Side-chain replacements in an antibody Fv against a universal stress protein

The target was a universal stress protein from Sphaerotilaceae: DHPMNTALIPIDGSSSSLRALAFALHALRGRPDAQIHVLNVQAPLLHPWPGKLVSPDMIDAELRSDGEKLLVQAEIMALAAGIGSVAHVSIGAAAQEITAYAAKHGCDVIVMGTRGMGAVANLVVGSVAQRVVHLATVPVTLVK

The starting Fv, numbered sequentially along each chain: VH: EVQLVESGGGLVQPGGSLRLSCAASEFDFSYKKMSWVRQAPGKGLEWVSVIVPGGVTAYADSVKGRFTISRDNSKNTLYLQMNSLRAEDTGVYYCARYRLNSFEYWGQGTLVTVSS VL: DIQMTQSPSSLSASVGDRVTITCQASQDIKKNLNWYQQKPGKAPKLLIFDATSLQTGVPSRFSASGSGTDFTFTISSLQPEDIATYYCHQYFSVPQTFGQGTRLEIK

Computed backbone of the complex, before any changes:
Amino acid sequence: DHPMNTALIPIDGSSSSLRALAFALHALRGRPDAQIHVLNVQAPLLHPWPGKLVSPDMIDAELRSDGEKLLVQAEIMALAAGIGSVAHVSIGAAAQEITAYAAKHGCDVIVMGTRGMGAVANLVVGSVAQRVVHLATVPVTLVK
Amino acid sequence: EVQLVESGGGLVQPGGSLRLSCAASEFDFSYKKMSWVRQAPGKGLEWVSVIVPGGVTAYADSVKGRFTISRDNSKNTLYLQMNSLRAEDTGVYYCARYRLNSFEYWGQGTLVTVSS
Amino acid sequence: DIQMTQSPSSLSASVGDRVTITCQASQDIKKNLNWYQQKPGKAPKLLIFDATSLQTGVPSRFSASGSGTDFTFTISSLQPEDIATYYCHQYFSVPQTFGQGTRLEIK
């Protein structure tokens, strides 16, 4: 048997990602060992802020702060549901970071929205979701 | 630089109450998850409580029903209302700010002594 | 509740020694573990997060490994300023819990 006890939910601030989280929280409700991991992936920032010299460490810290803010609602939802949650921010290409995280942290399933913040009207499944389905070595659940 | 300054500790008799405060500065307090962590004299660290943005809270079993964590985002201040204090509540109380899942910043602590 | 057991409870070592501290969780906590250093009279300081990741500004002589139930914290070459008590901390579930601490002294 392959129980779904640890779900990874990529969060990008979109309503789609929060619906995916709500789905995962509902599916895991009442399971004593259930845990959710909420992950935000920040793209590398290659351009310094205007009028200011910034080090790579300062850029990294700002990206991680931005990611942390995007995870706030997810953490609220998880604590309100009484389900243990782990929050993480990665910097890199979204699909690669999502699948690497799942492997590194032993997630049983990836639960994600079909679309992100930059949804294109002609796409049924956004580019990140498509690449995650291609790259993942664990089940992927797409939530509309 | 991030600063957390606790106050409100002191000597109190068993059954008494104290309200601890933690003044926060140099960061956007309103979106940060915060905790109280305590340490009895000569002992290890014990997690007491957490409050997330939006006001959802959780408590250690040892303080549940007696302690209330709260925040006032307009004053950048975290509080711990401690009622029905017991001798085992004696210790240094630290205010701690999460960075995701870890306590990246800690205050200096404030001492609470519960003794008759 | 998840119990975190550290070994040893105290340790004496010489400057330059390799120091190893272990932390065992009463259940699988994945990589949901942090390590803190607390010097006498001071607040704790985060050294390692997510089981293996070094906090910014922490010297590279500090490292950690492990997942599941068994975790290891290592100081590759002990320095005089490393005198402290070291704590592991699990965030897998509420209530969060700390190990009982390992007191490190220079002999």

All structures and binding effects here were predicted, and nothing was measured.

The first mutant was VH V56F+T57F, and computed binding went down sharply. In the parent, V56 of CDR-H2 lay against L79 and A80 on a target helix, while T57 only grazed L79. The mutant could not be placed reliably on the target. Aromatic rings may have been too bulky here, though neither replacement was tested alone.

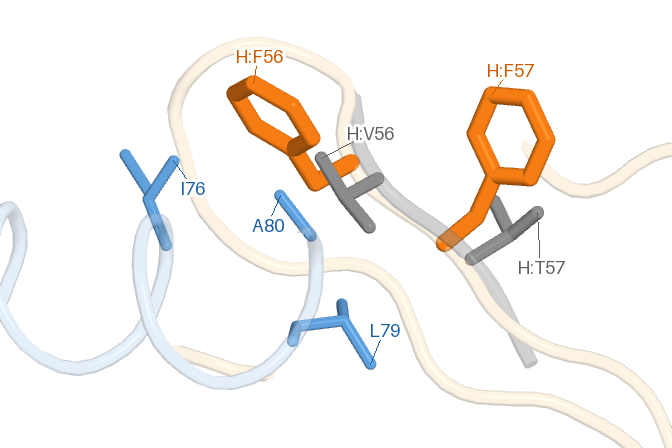
VH V56F+T57F near target I76, L79 and A80, with old side chains in gray, new ones in orange and target residues in blue. Only one of the repeated predictions is pictured each time, with dashes for its possible hydrogen bonds; the description keeps to bonds found in a majority of the models.

VH G54D left computed binding about level. The glycine had hardly reached target I76, whereas the aspartate rested against it, and VH R99 gained a salt bridge to target E68. The added contacts brought no net benefit, so the starting design remained the parent.

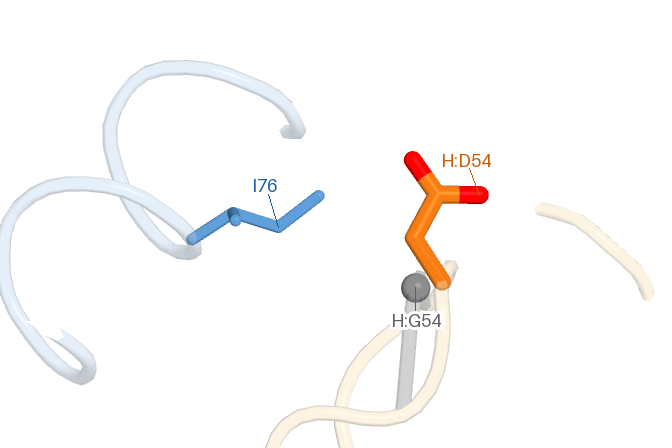
VH G54D beside target I76.

With VH G54P+L100D, computed binding went down. L100 in CDR-H3 had contacted target E68, A87 and H88, with a backbone hydrogen bond to E68. The aspartate kept only the H88 contact and added a hydrogen bond to the backbone of target V89. In CDR-H2, P54 and V56 met target I76, but V52 lost target I76 and L79, and P53 lost target V72. Either the disturbed helix packing or the missing leucine could have been responsible.

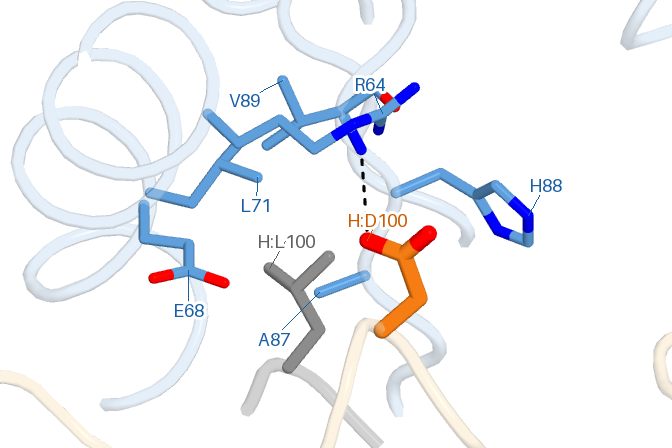
VH L100D among target R64, E68, L71, A87, H88 and V89.

VH G54Y + VL Y91F sent computed binding far down. No dependable complex was modelled, so there were no new contacts to read. VL Y91 had leaned on target V86, and phenylalanine removed only its hydroxyl. Putting a large ring in place of glycine beside target I76 was the more drastic change, but this pair could not separate the effects.

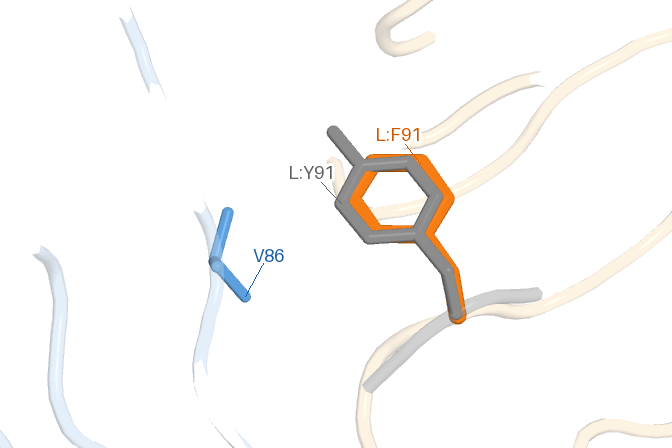
VL Y91F beside target V86.

For VH K32R + VL K31L, computed binding went up a great deal, and this mutant became the parent. The arginine preserved the salt bridge to target E68. In CDR-L1, K31 had only brushed target K104, while the leucine settled against it, and neighbouring VL K30 picked up target T6. Leucine plausibly suited the hydrocarbon stem of K104 better than another positive charge did, although the arginine may have contributed too.

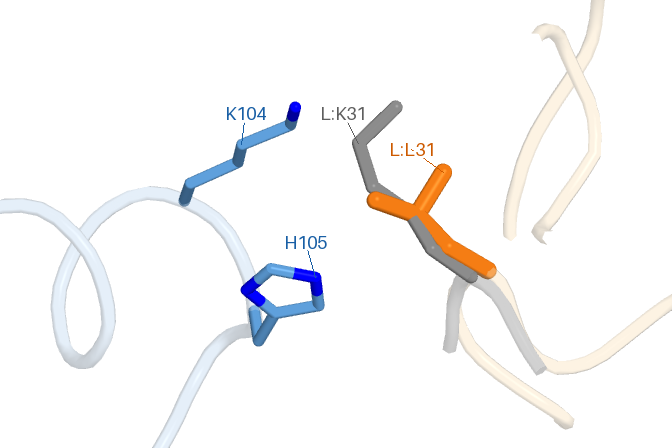
VL K31L with target K104 and H105.

VL D50N brought computed binding down from the new parent. The aspartate had made marginal contact with target H88. The asparagine stayed just as loosely near H88 and also H105, while VL K30 lost target T6. Since the two side chains are nearly the same size, the negative charge probably mattered near these histidines.

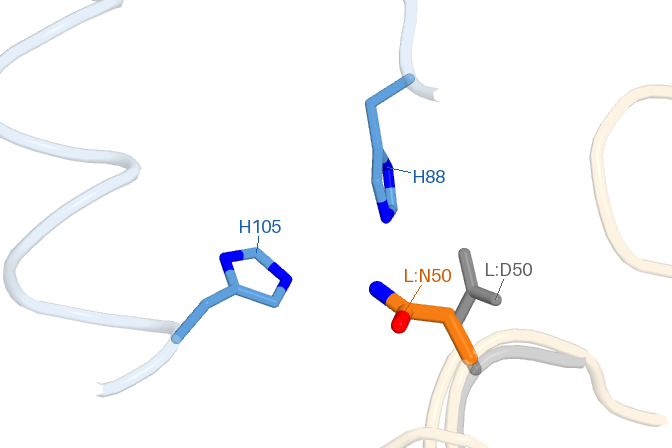
VL D50N with target H88 and H105.

Computed binding went down steeply with VH D28T + VL L31N, and the binding arrangement became uncertain. VH D28 had held no consistent target contact, whereas VL L31 had rested on target K104. The result fitted a preference for a nonpolar residue at VL 31, without ruling out a cost from losing the aspartate.

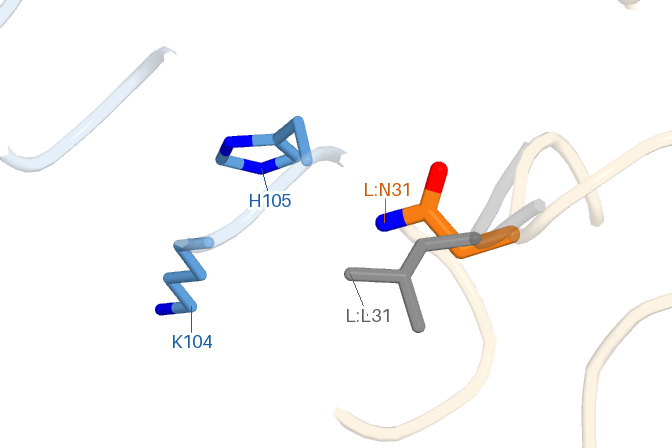
VL L31N with target K104 and H105.

VH G54F, on its own, drove computed binding far down. The ring lay against target I76, which the glycine had scarcely touched, so the contacts did not explain the loss. Given that aspartate had been tolerated and the tyrosine mutant had also fared badly, aromatic bulk seemed a likelier problem than a strict need for glycine.

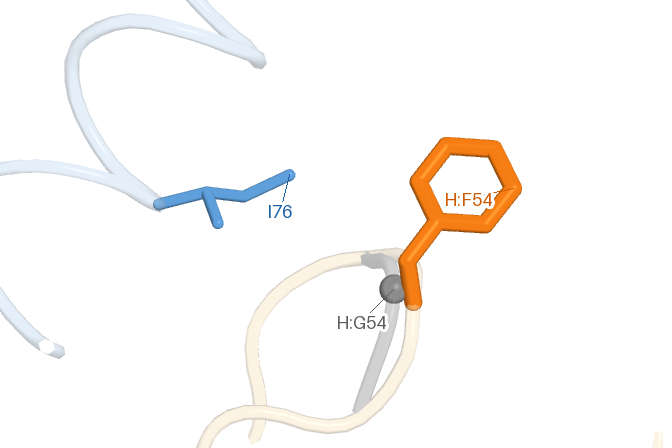
VH G54F beside target I76.

Next came VH P53R + VL Y91F, for which computed binding went down. The arginine still contacted target V72, the phenylalanine still contacted target V86, and VH D28 gained a salt bridge to target K69. Nothing in those contacts accounted for the decline. Proline's rigidity or the tyrosine hydroxyl may have helped hold a loop in shape.

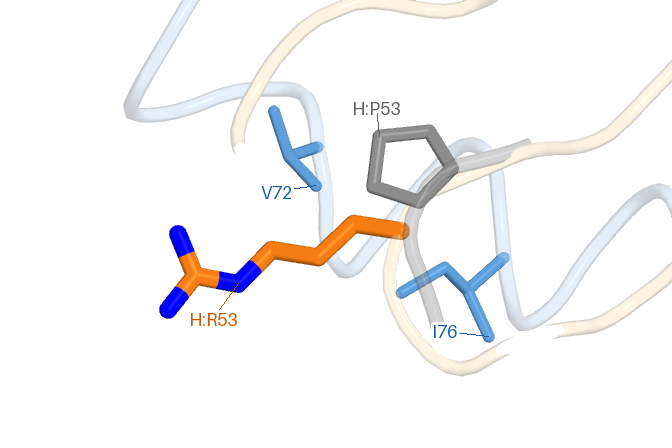
VH P53R with target V72 and I76.

VH N101T + VL F92Y took computed binding down a long way, leaving no trustworthy model of the complex. Both parent residues had gripped target strands. VH N101 sat against V86 and hydrogen-bonded to the backbone of A87, while VL F92 lay on Q35 and bonded to it through its own backbone. The shorter, branched threonine may have missed the A87 bond, or the added hydroxyl may have fitted poorly.

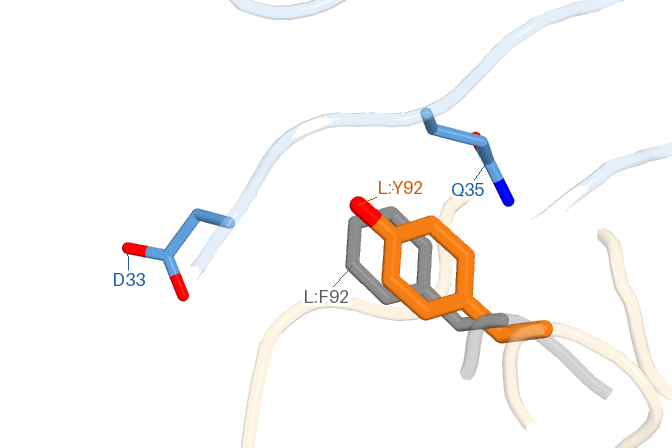
VL F92Y with target D33 and Q35.

With VH K33R+R99S, computed binding went down heavily. R33 kept the salt bridge to target E75. R99 had paired with target E68 despite lying near the positive target R64, and serine hardly reached E68. VH V56 also lost target A80, VL K30 lost target T6, and VL F92 lost its hydrogen bond to target Q35. The broken charge pair was a plausible cause, though the larger residue at VH 33 could also have shifted the fit.

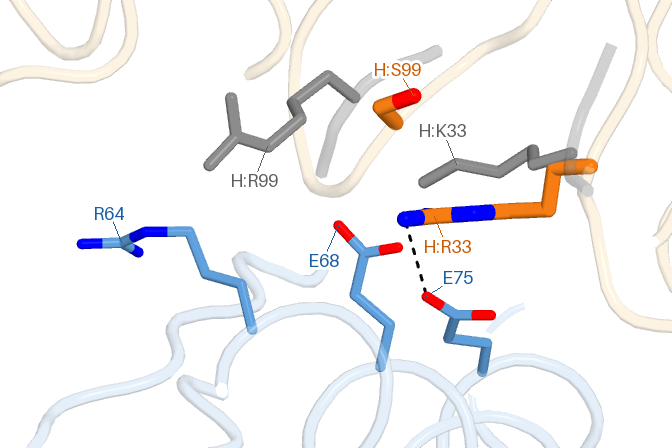
VH K33R+R99S with target R64, E68 and E75.

VH R99Q + VL K30I also pushed computed binding far down. Glutamine reduced the salt bridge with target E68 to a neutral hydrogen bond, and the isoleucine contacted target H105 where the lysine had contacted T6. Both R99 mutants suggested that pairing with E68 outweighed any repulsion from target R64, but each carried a second replacement.

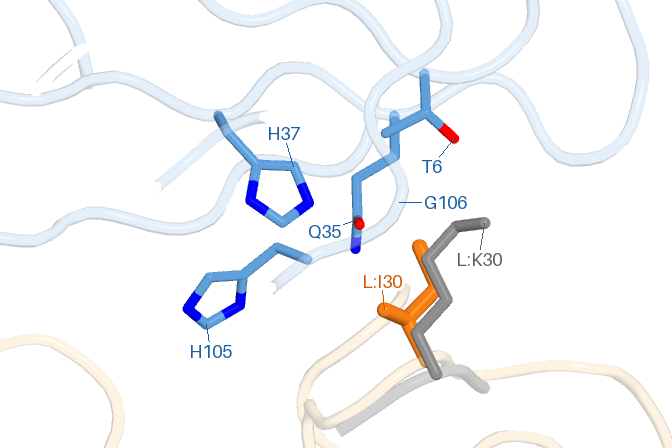
VL K30I among target T6, Q35, H37, H105 and G106.

The single replacement VH K33H made computed binding go down sharply. The lysine had formed a salt bridge with target E75, and with histidine the Fv had no reliable placement. Histidine is shorter and mostly uncharged at neutral pH, so it probably could not sustain that pairing.

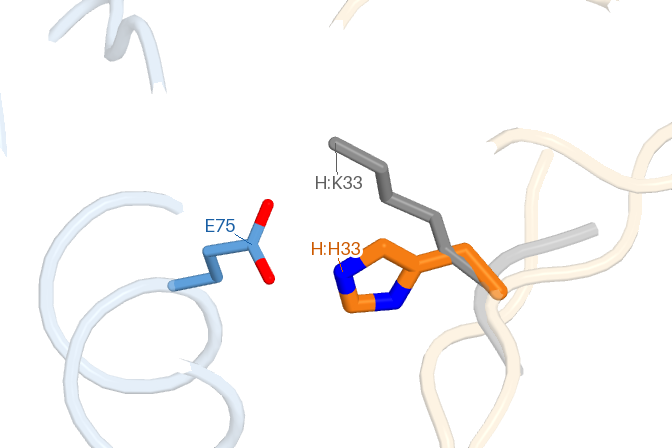
VH K33H beside target E75.

Computed binding went up with VH T57S + VL T52S, and both serines were carried into the parent. VH S57 skimmed target L79 just as the threonine had, and VL 52 had no lasting target contact before or after. Each replacement removed a methyl group, but the contacts gave no reason for the gain.

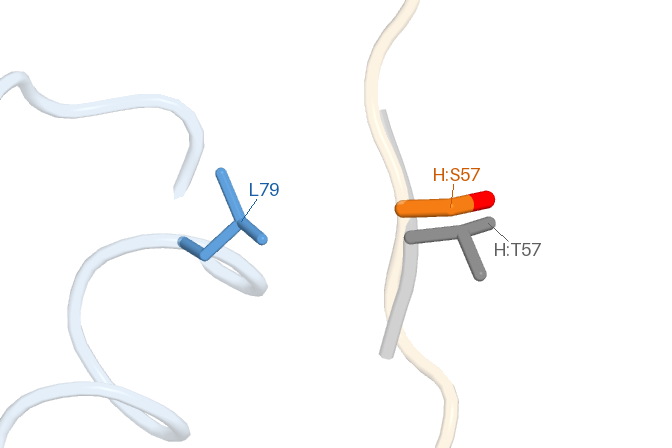
VH T57S beside target L79.

VL P95I moved computed binding up again and was kept. Neither proline nor isoleucine made a steady target contact. However, adjacent VL V94 now nestled against target L79 and I83, and VH N101 added packing against target A87. The benefit therefore looked indirect: removing proline's backbone constraint may have let CDR-L3 bring its valine onto a hydrophobic patch.

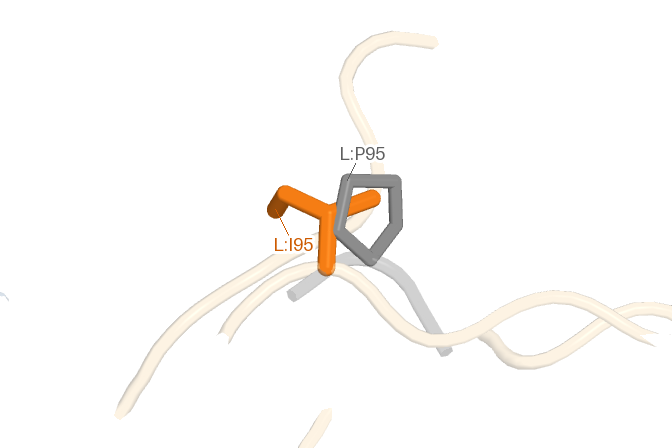
VL P95I, with no target residue near enough to be drawn.

VH S57F+L100K sent computed binding far down from that parent. The phenylalanine touched target L79 as lightly as the serine had. L100 had lain against target E68 and A87, whereas the lysine only grazed A87. VH R99 also lost its salt bridge to E68, VH N101 its packing on A87, and VH P53 its contact with target I76. Together with the earlier aspartate, this suggested that charge suited VH 100 poorly, although phenylalanine at VH 57 had also appeared in another large loss.

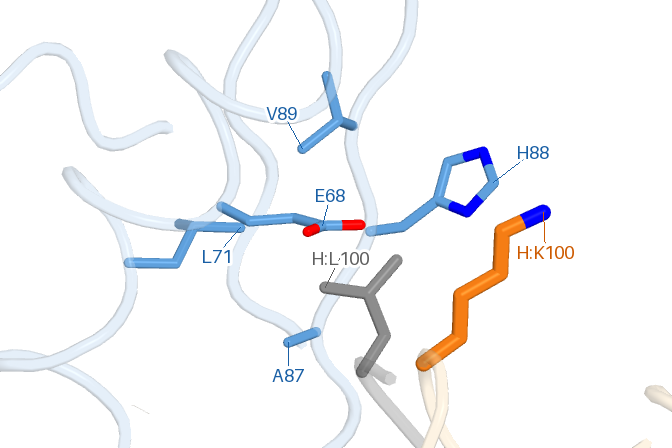
VH L100K among target E68, L71, A87, H88 and V89.

The best design overall was VH K32R+T57S with VL K31L+T52S+P95I, whose computed binding was far above that of the start and whose interface was modelled with confidence: VH: EVQLVESGGGLVQPGGSLRLSCAASEFDFSYRKMSWVRQAPGKGLEWVSVIVPGGVSAYADSVKGRFTISRDNSKNTLYLQMNSLRAEDTGVYYCARYRLNSFEYWGQGTLVTVSS VL: DIQMTQSPSSLSASVGDRVTITCQASQDIKLNLNWYQQKPGKAPKLLIFDASSLQTGVPSRFSASGSGTDFTFTISSLQPEDIATYYCHQYFSVIQTFGQGTRLEIK

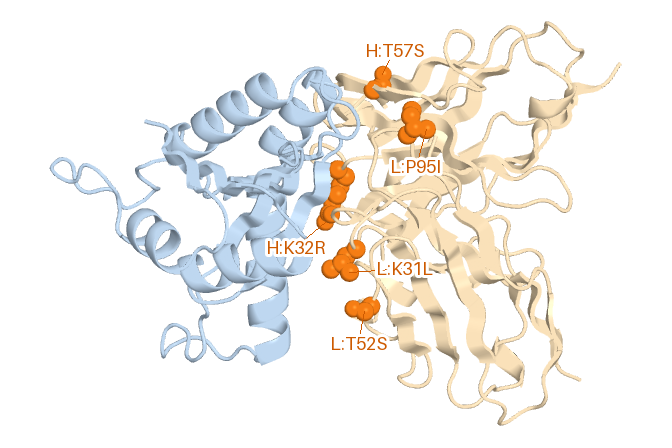
The whole final complex, with the target in pale blue, the Fv in pale orange and side chains that differ from the start as orange spheres.

Overall, the predictions favored long, positive side chains facing the acidic residues of the target helix: VH R32 and R99 at E68, and VH K33 at E75. The same helix offered V72, I76, L79 and A80, which were covered by VH Y31 and the compact, nonpolar VH V52, P53 and V56. On the target strands, the favored arrangement had nonpolar VH L100 and hydrogen-bonding VH N101 at A87, VL Y91 at V86, acidic VL D50 at H88, and VL N32 and F92 at Q35. Predicted binding was best with leucine at VL 31 beside target K104, lysine retained at VL 30, and isoleucine at VL 95, next to the valine that reached target L79 and I83.

The clearest things to avoid, each tested alone, were phenylalanine at VH 54, histidine at VH 33 and asparagine at VL 50. With less certainty, the paired replacements argued against aromatic bulk at VH 56 and 57, a charge at VH 100, and giving up the arginine at VH 99.